The binder covered a mostly loop-built surface of its target, a bacterial toxin, where glutamines and prolines lay beside a hydrophobic patch of loop and strand residues. A few helical residues, some of them charged, completed the site.

Target sequence: MNAYDLIPEAEADLRSILRYTIEQWGVEQAQRYADLLEAGFHKIATKKAASRTFSEVYPQIRVTKCEHHYIFYLPQQPTFSRPLILAVLHERMDLVSRLKSRLE

Starting nanobody (VHH) sequence: EVQLVESGGGLVQPGRSLTLSCAASGFTVSYSNLGWYRQAPGKQRELVAAIVLRFTNYADSVKGRFTISRDNAKNSIYLQMNSLRPEDTALYYCAKDEYVDGDGDPGEETIYWGQGTQVTVSS

Modelled complex:
């Protein structure tokens, strides 16, 4: 069992990131980047990630930066025993628009 | 002031259904982490169901039988309880879970509780 969960849209984010990285820099670089993202997820699961609130409208959502991506998540709480990863979005994307569509 | 008021409890026979309601005031349910907890005599309070945004979570003992829902227009949450069993007998509480970041420390959680509504399942 993982120390965190990803919603289907966040799993799709990972697949897209890794596909793009393979196309641009090959399998070895994609593996290294996947390891860095996984380390970021583990920091979230162990409450060691530096994070901030995404928006006053969604005070429950935390955001932390990992390499060139922002990871959006709901932290571990009594109601959700593992953090829930909502999105892994490139820093140059329209973060508000992309995340909002997943929350409603 | 945060207030949570539960209703809809009662005495029912096994296999029947009940709907619990929780009316909230002092905050907007659409942006809150809310849930139903229950406490049976001699037992610790346990999570039954939770809702945050569009995401829900259920205790294993109630999956498939209970459904949490939210009505933003009425600023309320509900617990639909089907196929009730004697072991579902408990005082049911509506709760708001609030996570507050600590400056330099682990975050702190505050839970606001309603007064509870009794559900008794007996033949």
């Amino acid at each position: 069992m993982n120390a965190y969960d990803l919603i289907p849209e966040a799993e799709a984010d990972l697949r897209s990131i890794l596909r793009y990285t393979i196309e641009q820099w090959g399998v070895e670089q994609a593996q290294r980047y996947a390891d860095l993202l996984e380390a970021g997820f583990h920091k979230i699961a162990t409450k060691k990630a530096a994070s901030r609130t995404f928006s006053e409208v969604y005070p429950q959502i935390r955001v932390t930066k990992c390499e060139h991506h922002y990871i959006f998540y709901l932290p571990q709480q009594p109601t959700f025993s593992r953090p829930l990863i909502l999105a892994v979005l490139h820093e140059r994307m329209d973060l508000v628009s992309r995340l909002k569509s997943r929350l409603e | 002031e945060v207030q949570l008021v539960e209703s809809g409890g009662g005495l029912v026979q096994p296999g029947r259904s009940l709907t619990l309601s929780c009316a909230a005031s002092g905050f907007t349910v659409s942006y809150s982490n809310l849930g139903w907890y229950r406490q049976a005599p001699g037992k610790q309070r346990e999570l039954v169901a939770a809702i945050v945004l569009r995401f829900t979570n259920y205790a294993d003992s109630v999956k498939g039988r209970f459904t949490i829902s939210r009505d933003n227009a009425k600023n309320s949450i509900y617990l639909q309880m089907n196929s009730l069993r004697p072991e579902d007998t408990a005082l049911y509480y509506c709760a708001k879970d609030e996570y507050v970041d600590g400056d330099g420390d682990p975050g702190e959680e505050t839970i606001y509780w309603g007064q509870g509504t009794q559900v008794t399942v007996s033949s």

Numbering ran sequentially along each chain, with no antibody scheme applied. All structures and binding outcomes were computed predictions, not measurements.

At the start, binder F55 in CDR2 lay against target I7, L74, L84 and L86, while binder R54 formed a salt bridge with target E9. Residues from all three CDRs met the target loop from Q77 to F80.

## Candidate 1

The predicted outcome of N to I at position 57 was a loss of binding. In CDR2, N57 had hydrogen-bonded to the backbone of target T79 and rested on F80. The variant could not be placed reliably, but an isoleucine side chain cannot make that bond, a likely reason for the loss.

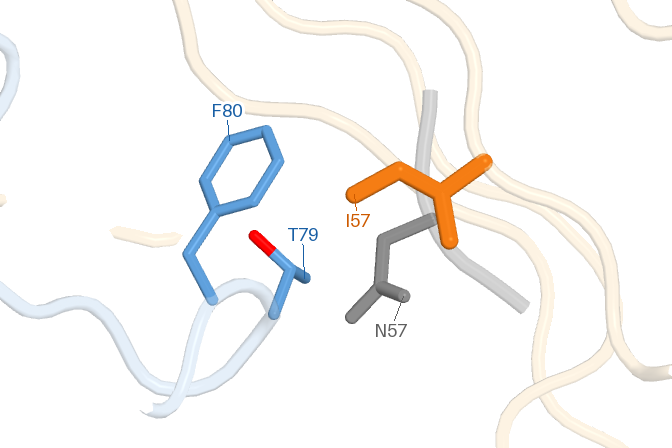
N to I at position 57 beside target T79 and F80, with the old side chain gray, the new one orange and target residues blue. In every panel, a dashed line is a polar contact in that particular model; the text follows the consensus of the predictions, so the two can differ.

## Candidate 2

With Y to F at position 31, the binder was modelled to hold about as tightly as the running best, still the starting design. In CDR1, Y31 had touched target V57 and bonded through its backbone to Q60. Neither contact should need the hydroxyl, though the new pose was too uncertain to confirm this.

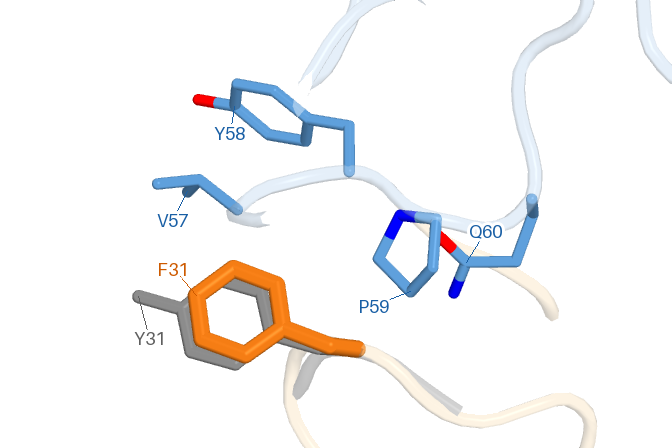
Y to F at position 31, with target V57, Y58, P59 and Q60.

## Candidate 3

With Y to F at position 31 and Y to L at position 99, predicted binding seemed level with the running best. In CDR3, Y99 had only grazed target Q77, so there may have been little to lose. No dependable pose emerged, and neither edit was kept.

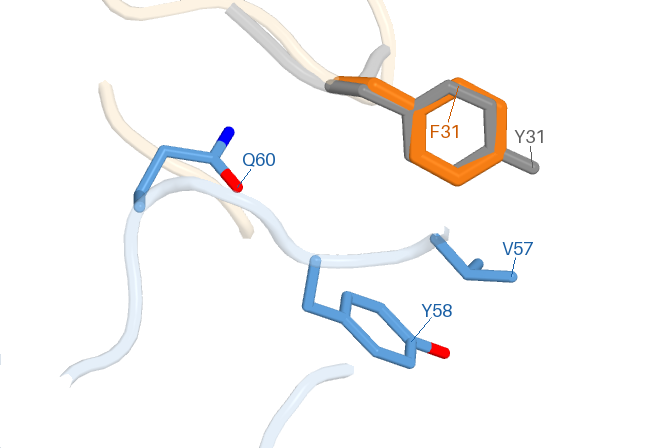
Y to F at position 31, with target V57, Y58 and Q60.

## Candidate 4

Scoring Y to P at position 99 suggested better predicted binding, making this the running best. Proline, like tyrosine, only brushed target Q77. Elsewhere, binder L53 gained packing on target Q60, while binder N33 lost its contacts with target Q77 and T79. These changes did not explain the gain, although proline's restricted backbone may have favored a useful CDR3 shape.

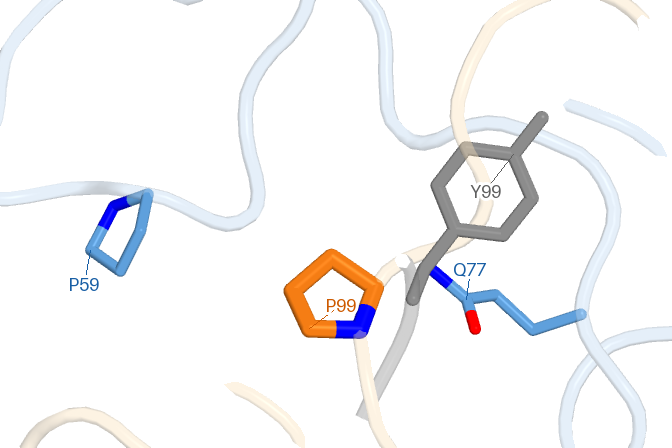
Y to P at position 99, with target P59 and Q77.

## Candidate 5

Given V to D at position 52 and R to T at position 54, the model expected greatly diminished binding. Binder V52 had packed against target Q60 and F80, and binder R54 had engaged target E9, L103 and the R102 backbone. The new pose was unreliable. A charge beside hydrophobic surface, the removal of a salt-bridge partner, or both could have been responsible.

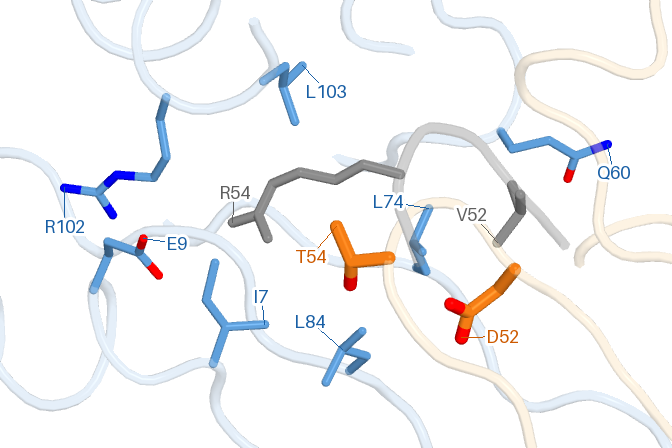
V to D at position 52 and R to T at position 54, with target residues including E9, Q60 and R102.

## Candidate 6

The computed outcome of Y to M at position 31 with F to M at position 55 was a large loss of binding. Binder Y31 had leaned on target V57, and binder F55 on target I7, L74, F80, L84 and L86. Flexible methionines may have replaced the flat rings poorly, but no clear pose formed and the effects could not be separated.

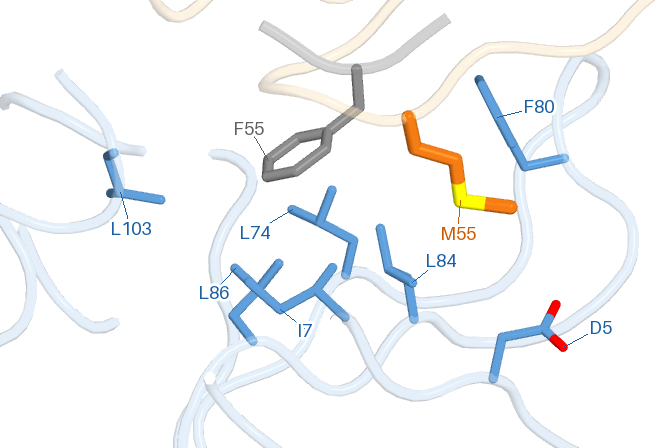
F to M at position 55, with target residues including I7, L74, F80, L84 and L86.

## Candidate 7

With A to N at position 50 and P to N at position 99, the complex was predicted to be far less tight than the running best. Binder A50 had sat against target T79, where asparagine may have been too large, and the other edit removed proline's constraint on CDR3. Both explanations remained tentative without a trustworthy pose.

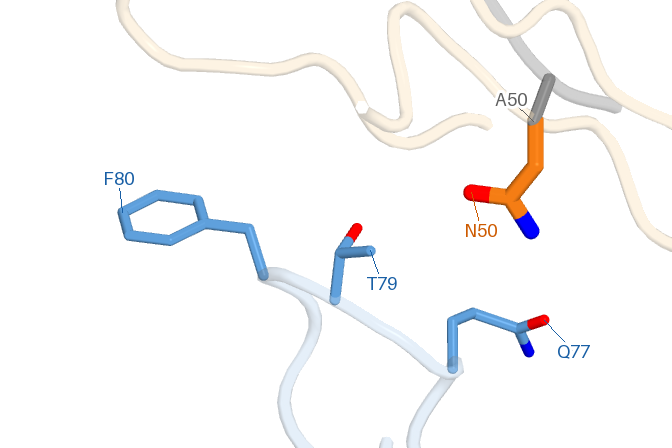
A to N at position 50, with target Q77, T79 and F80.

## Candidate 8

Modelled binding for N to M at position 57 seemed weaker than for the running best. The binder's placement was uncertain, but methionine, like isoleucine, could not reproduce asparagine's bond to the target T79 backbone. The two losses suggested that this polar contact was worth more than added hydrophobicity beside target F80.

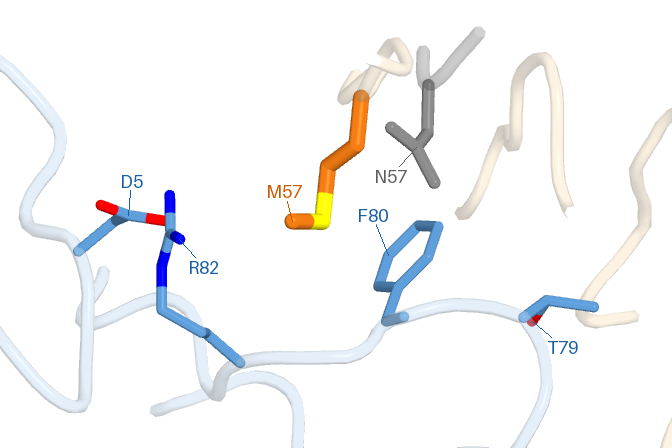
N to M at position 57, with target D5, T79, F80 and R82.

## Candidate 9

Scoring V to P at position 52 suggested much poorer predicted binding. Valine had contacted target Q60 and F80, and the variant gave no convincing pose. Proline lacks a backbone amide hydrogen and may have distorted CDR2, which presented binder L53, R54 and F55 to the target.

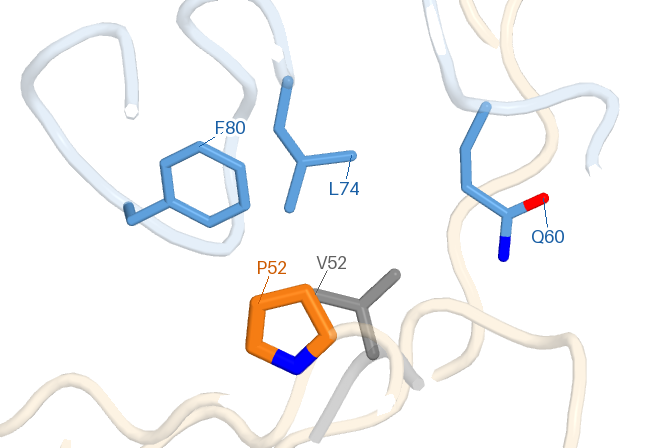
V to P at position 52, with target Q60, L74 and F80.

## Candidate 10

Given F to I at position 55, the model expected sharply diminished binding. The new contacts could not be assigned with confidence. Since isoleucine is also hydrophobic, the target patch around I7, L84 and L86 probably needed the reach and flat shape of the ring.

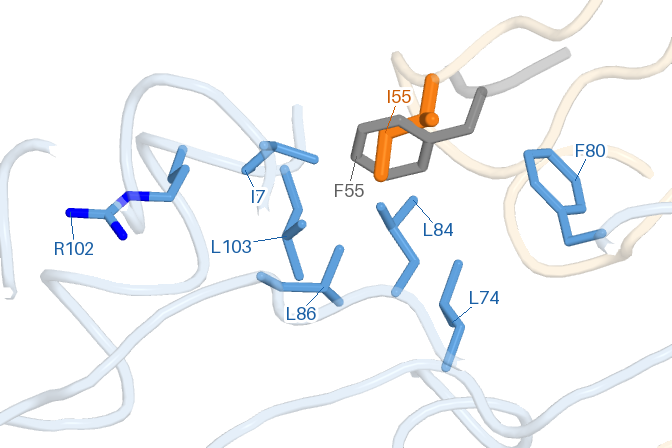
F to I at position 55, with target residues including I7, L74, L84 and L86.

## Candidate 11

The predicted outcome of P to A at position 99 was a loss of binding. Proline's faint touch on target Q77 gave way to no lasting contact, although binder N33 regained its bond to Q77. So small a direct loss again hinted that proline's value lay in shaping the backbone.

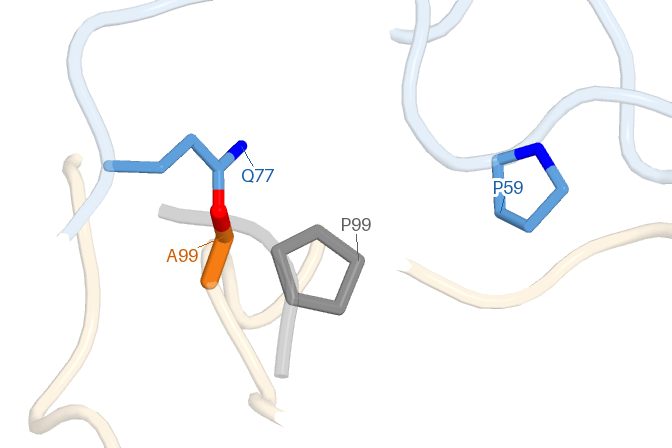
P to A at position 99, with target P59 and Q77.

## Candidate 12

With V to L at position 100, the complex was computed to be about as tight as the running best, and the edit was dropped. In CDR3, valine had skimmed target P75 and Q77, and leucine held no steady contact. The position appeared peripheral.

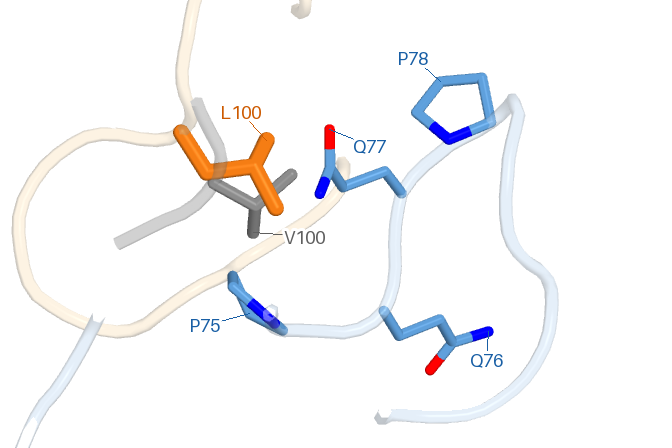
V to L at position 100, with target P75 through P78.

## Candidate 13

Predicted binding for D to V at position 97 seemed far stronger than for the running best, and V97 was carried forward with P99. In CDR3, aspartate had packed on target P78 and hydrogen-bonded to T79. Valine kept the packing and made a backbone bond to target Q60.

Binder N33 also recovered its bonds to target Q77 and T79 and settled against Q60, while binder Y31 and L53 lost contacts with Q60. Removing a charge beside the nonpolar ring of P78 may have lowered the cost of shedding water and let the target loop seat better.

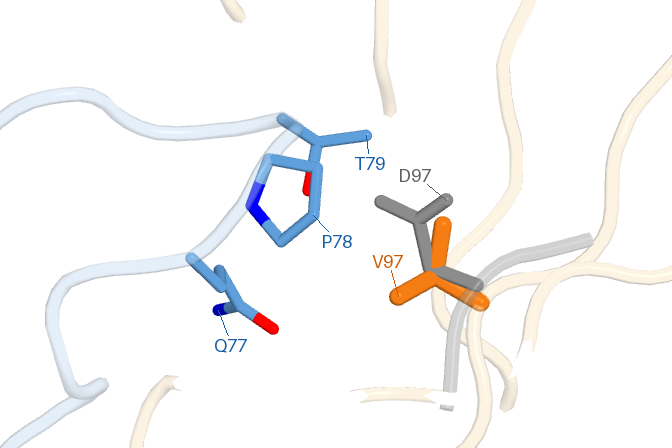
D to V at position 97, with target Q77, P78 and T79.

## Candidate 14

Scoring A to Y at position 50 suggested far poorer predicted binding. Alanine had touched target T79, whereas tyrosine lay against Q77. Among other shifts, binder Y31 lost its packing on target V57 and Y58, and binder K63 approached the similarly charged target R82. The bulky ring probably pushed the interface out of register.

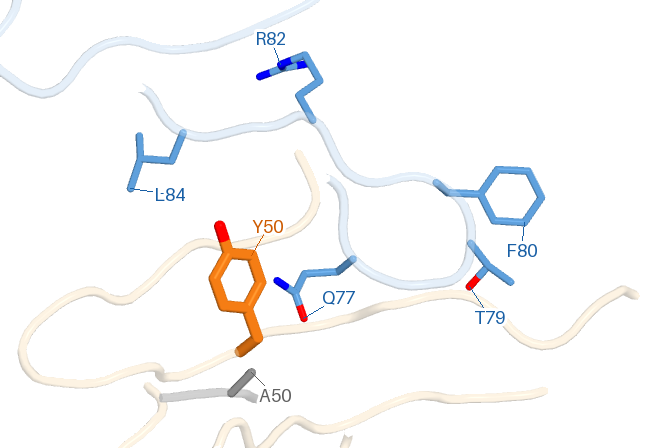
A to Y at position 50, with target Q77, T79, F80, R82 and L84.

## Candidate 15

Given N to T at position 33, the model expected diminished binding. Threonine in this CDR1 position still touched target T79, but lost asparagine's hydrogen bonds to Q77 and T79 and its packing on Q60. Binder F55, V97 and P99 also shed some packing. The branched side chain may have held its hydroxyl at an unsuitable angle.

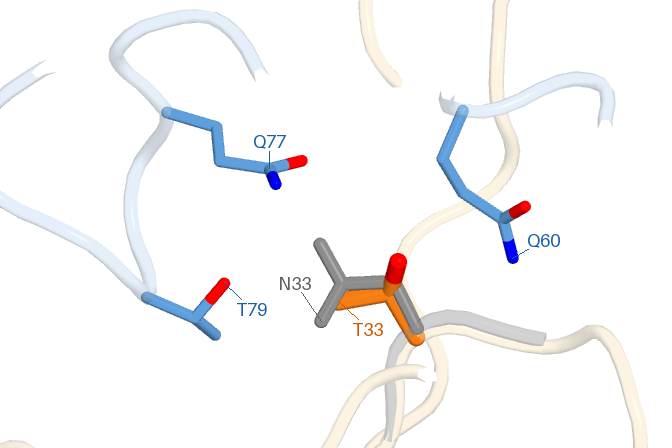
N to T at position 33, with target Q60, Q77 and T79.

## Candidate 16

The computed outcome of P to E at position 106 was no real change in binding, so the running best stood. In CDR3, P106 had made a backbone bond to target K47, while glutamate found no stable partner. That bond seemed dispensable.

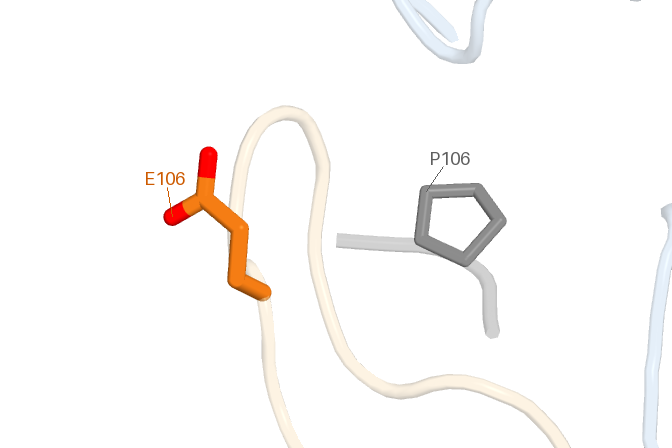
P to E at position 106, with the old binder laid onto the new pose and no target residue near enough to draw.

## Candidate 17

With P to I at position 99, the complex was predicted to be less tight than the running best. Proline by then rested on target P59 and Q60, whereas isoleucine only brushed P75 and Q77. Both that packing and the loop constraint may have mattered.

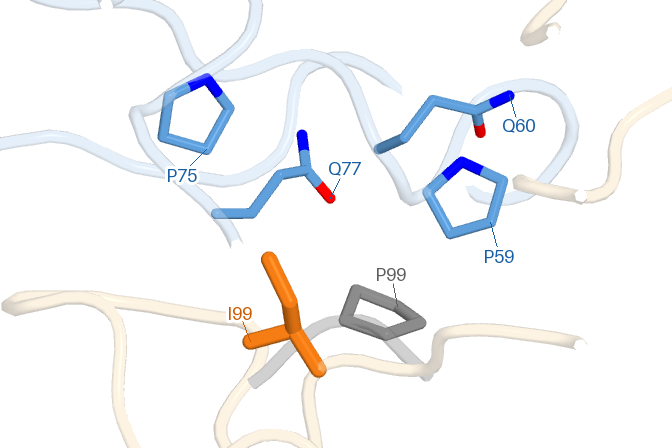
P to I at position 99, with target P59, Q60, P75 and Q77.

## Candidate 18

With N to S at position 33 and F to M at position 55, modelled binding seemed weaker than for the running best. Serine kept the bonds to target Q77 and T79 but lost packing on T79. Methionine retained target F80 and L84 while losing I7, L74, L86 and L103. That thinner coverage was a plausible cause, though neither edit was tested alone.

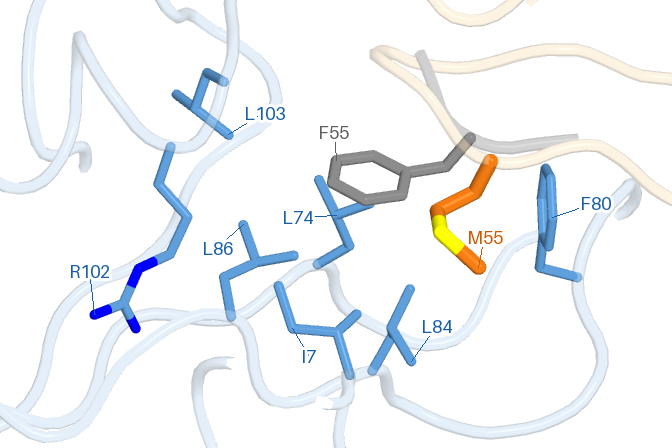
F to M at position 55, with target residues including I7, F80, L84 and L86.

## Candidate 19

Scoring V to W at position 52 with P to D at position 106 suggested better predicted binding, and both edits were kept. Tryptophan preserved valine's contacts with target Q60 and F80 and extended to I61, L74 and L86. Aspartate had no persistent contact, though nearby binder G104 gained backbone bonds to target S51 and R62.

Binder L53, F55 and V97 lost packing on target I61, L74 and P78, respectively. The broad indole may have filled the hydrophobic patch better, but its contribution was not isolated from the CDR3 edit.

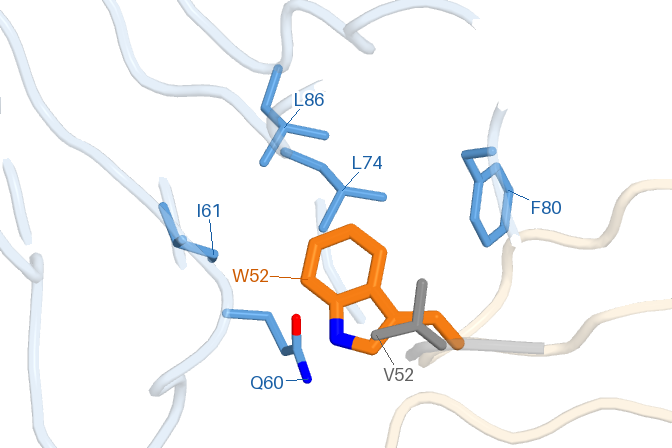
V to W at position 52, with target Q60, I61, L74, F80 and L86.

## The resulting design

Candidate 19 was the overall best, with predicted binding far better than the start and a confidently modelled interface. It carried V to W at position 52, D to V at position 97, Y to P at position 99 and P to D at position 106.

Final sequence: EVQLVESGGGLVQPGRSLTLSCAASGFTVSYSNLGWYRQAPGKQRELVAAIWLRFTNYADSVKGRFTISRDNAKNSIYLQMNSLRPEDTALYYCAKVEPVDGDGDDGEETIYWGQGTQVTVSS

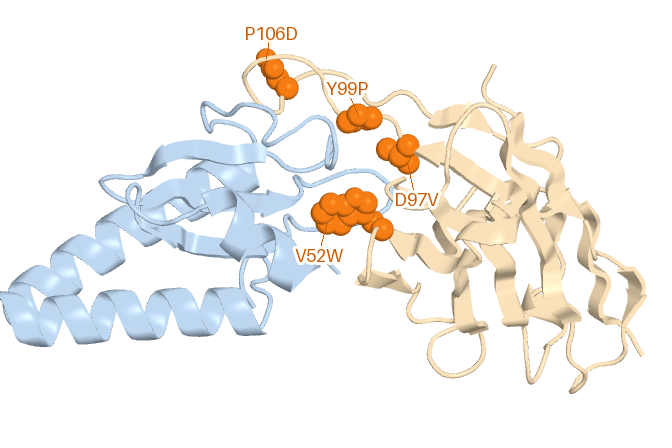
The whole final complex, with the target pale blue, the binder pale orange and side chains that differ from the start as orange spheres.

The predictions favored aromatic coverage of the target's hydrophobic patch, from binder F55 and, with less direct evidence, W52. Along the target loop from Q77 to F80, they favored hydrogen-bonding asparagines at binder positions 33 and 57, a small alanine at 50 and an uncharged valine at 97. Proline was the best residue tried at 99. Binder R54 and D105 formed salt bridges with target E9 and R62, though neither was tested alone. Binder positions 31, 100 and 106 each tolerated the single edit tried there.

The predictions argued against bulk at binder position 50, proline and possibly negative charge at 52, nonaromatic replacements at 55, hydrophobic replacements at 57 and threonine at 33. Overall, they favored a binder that laid broad rings on the hydrophobic patch and met the neighboring loop with compact side chains and hydrogen bonds.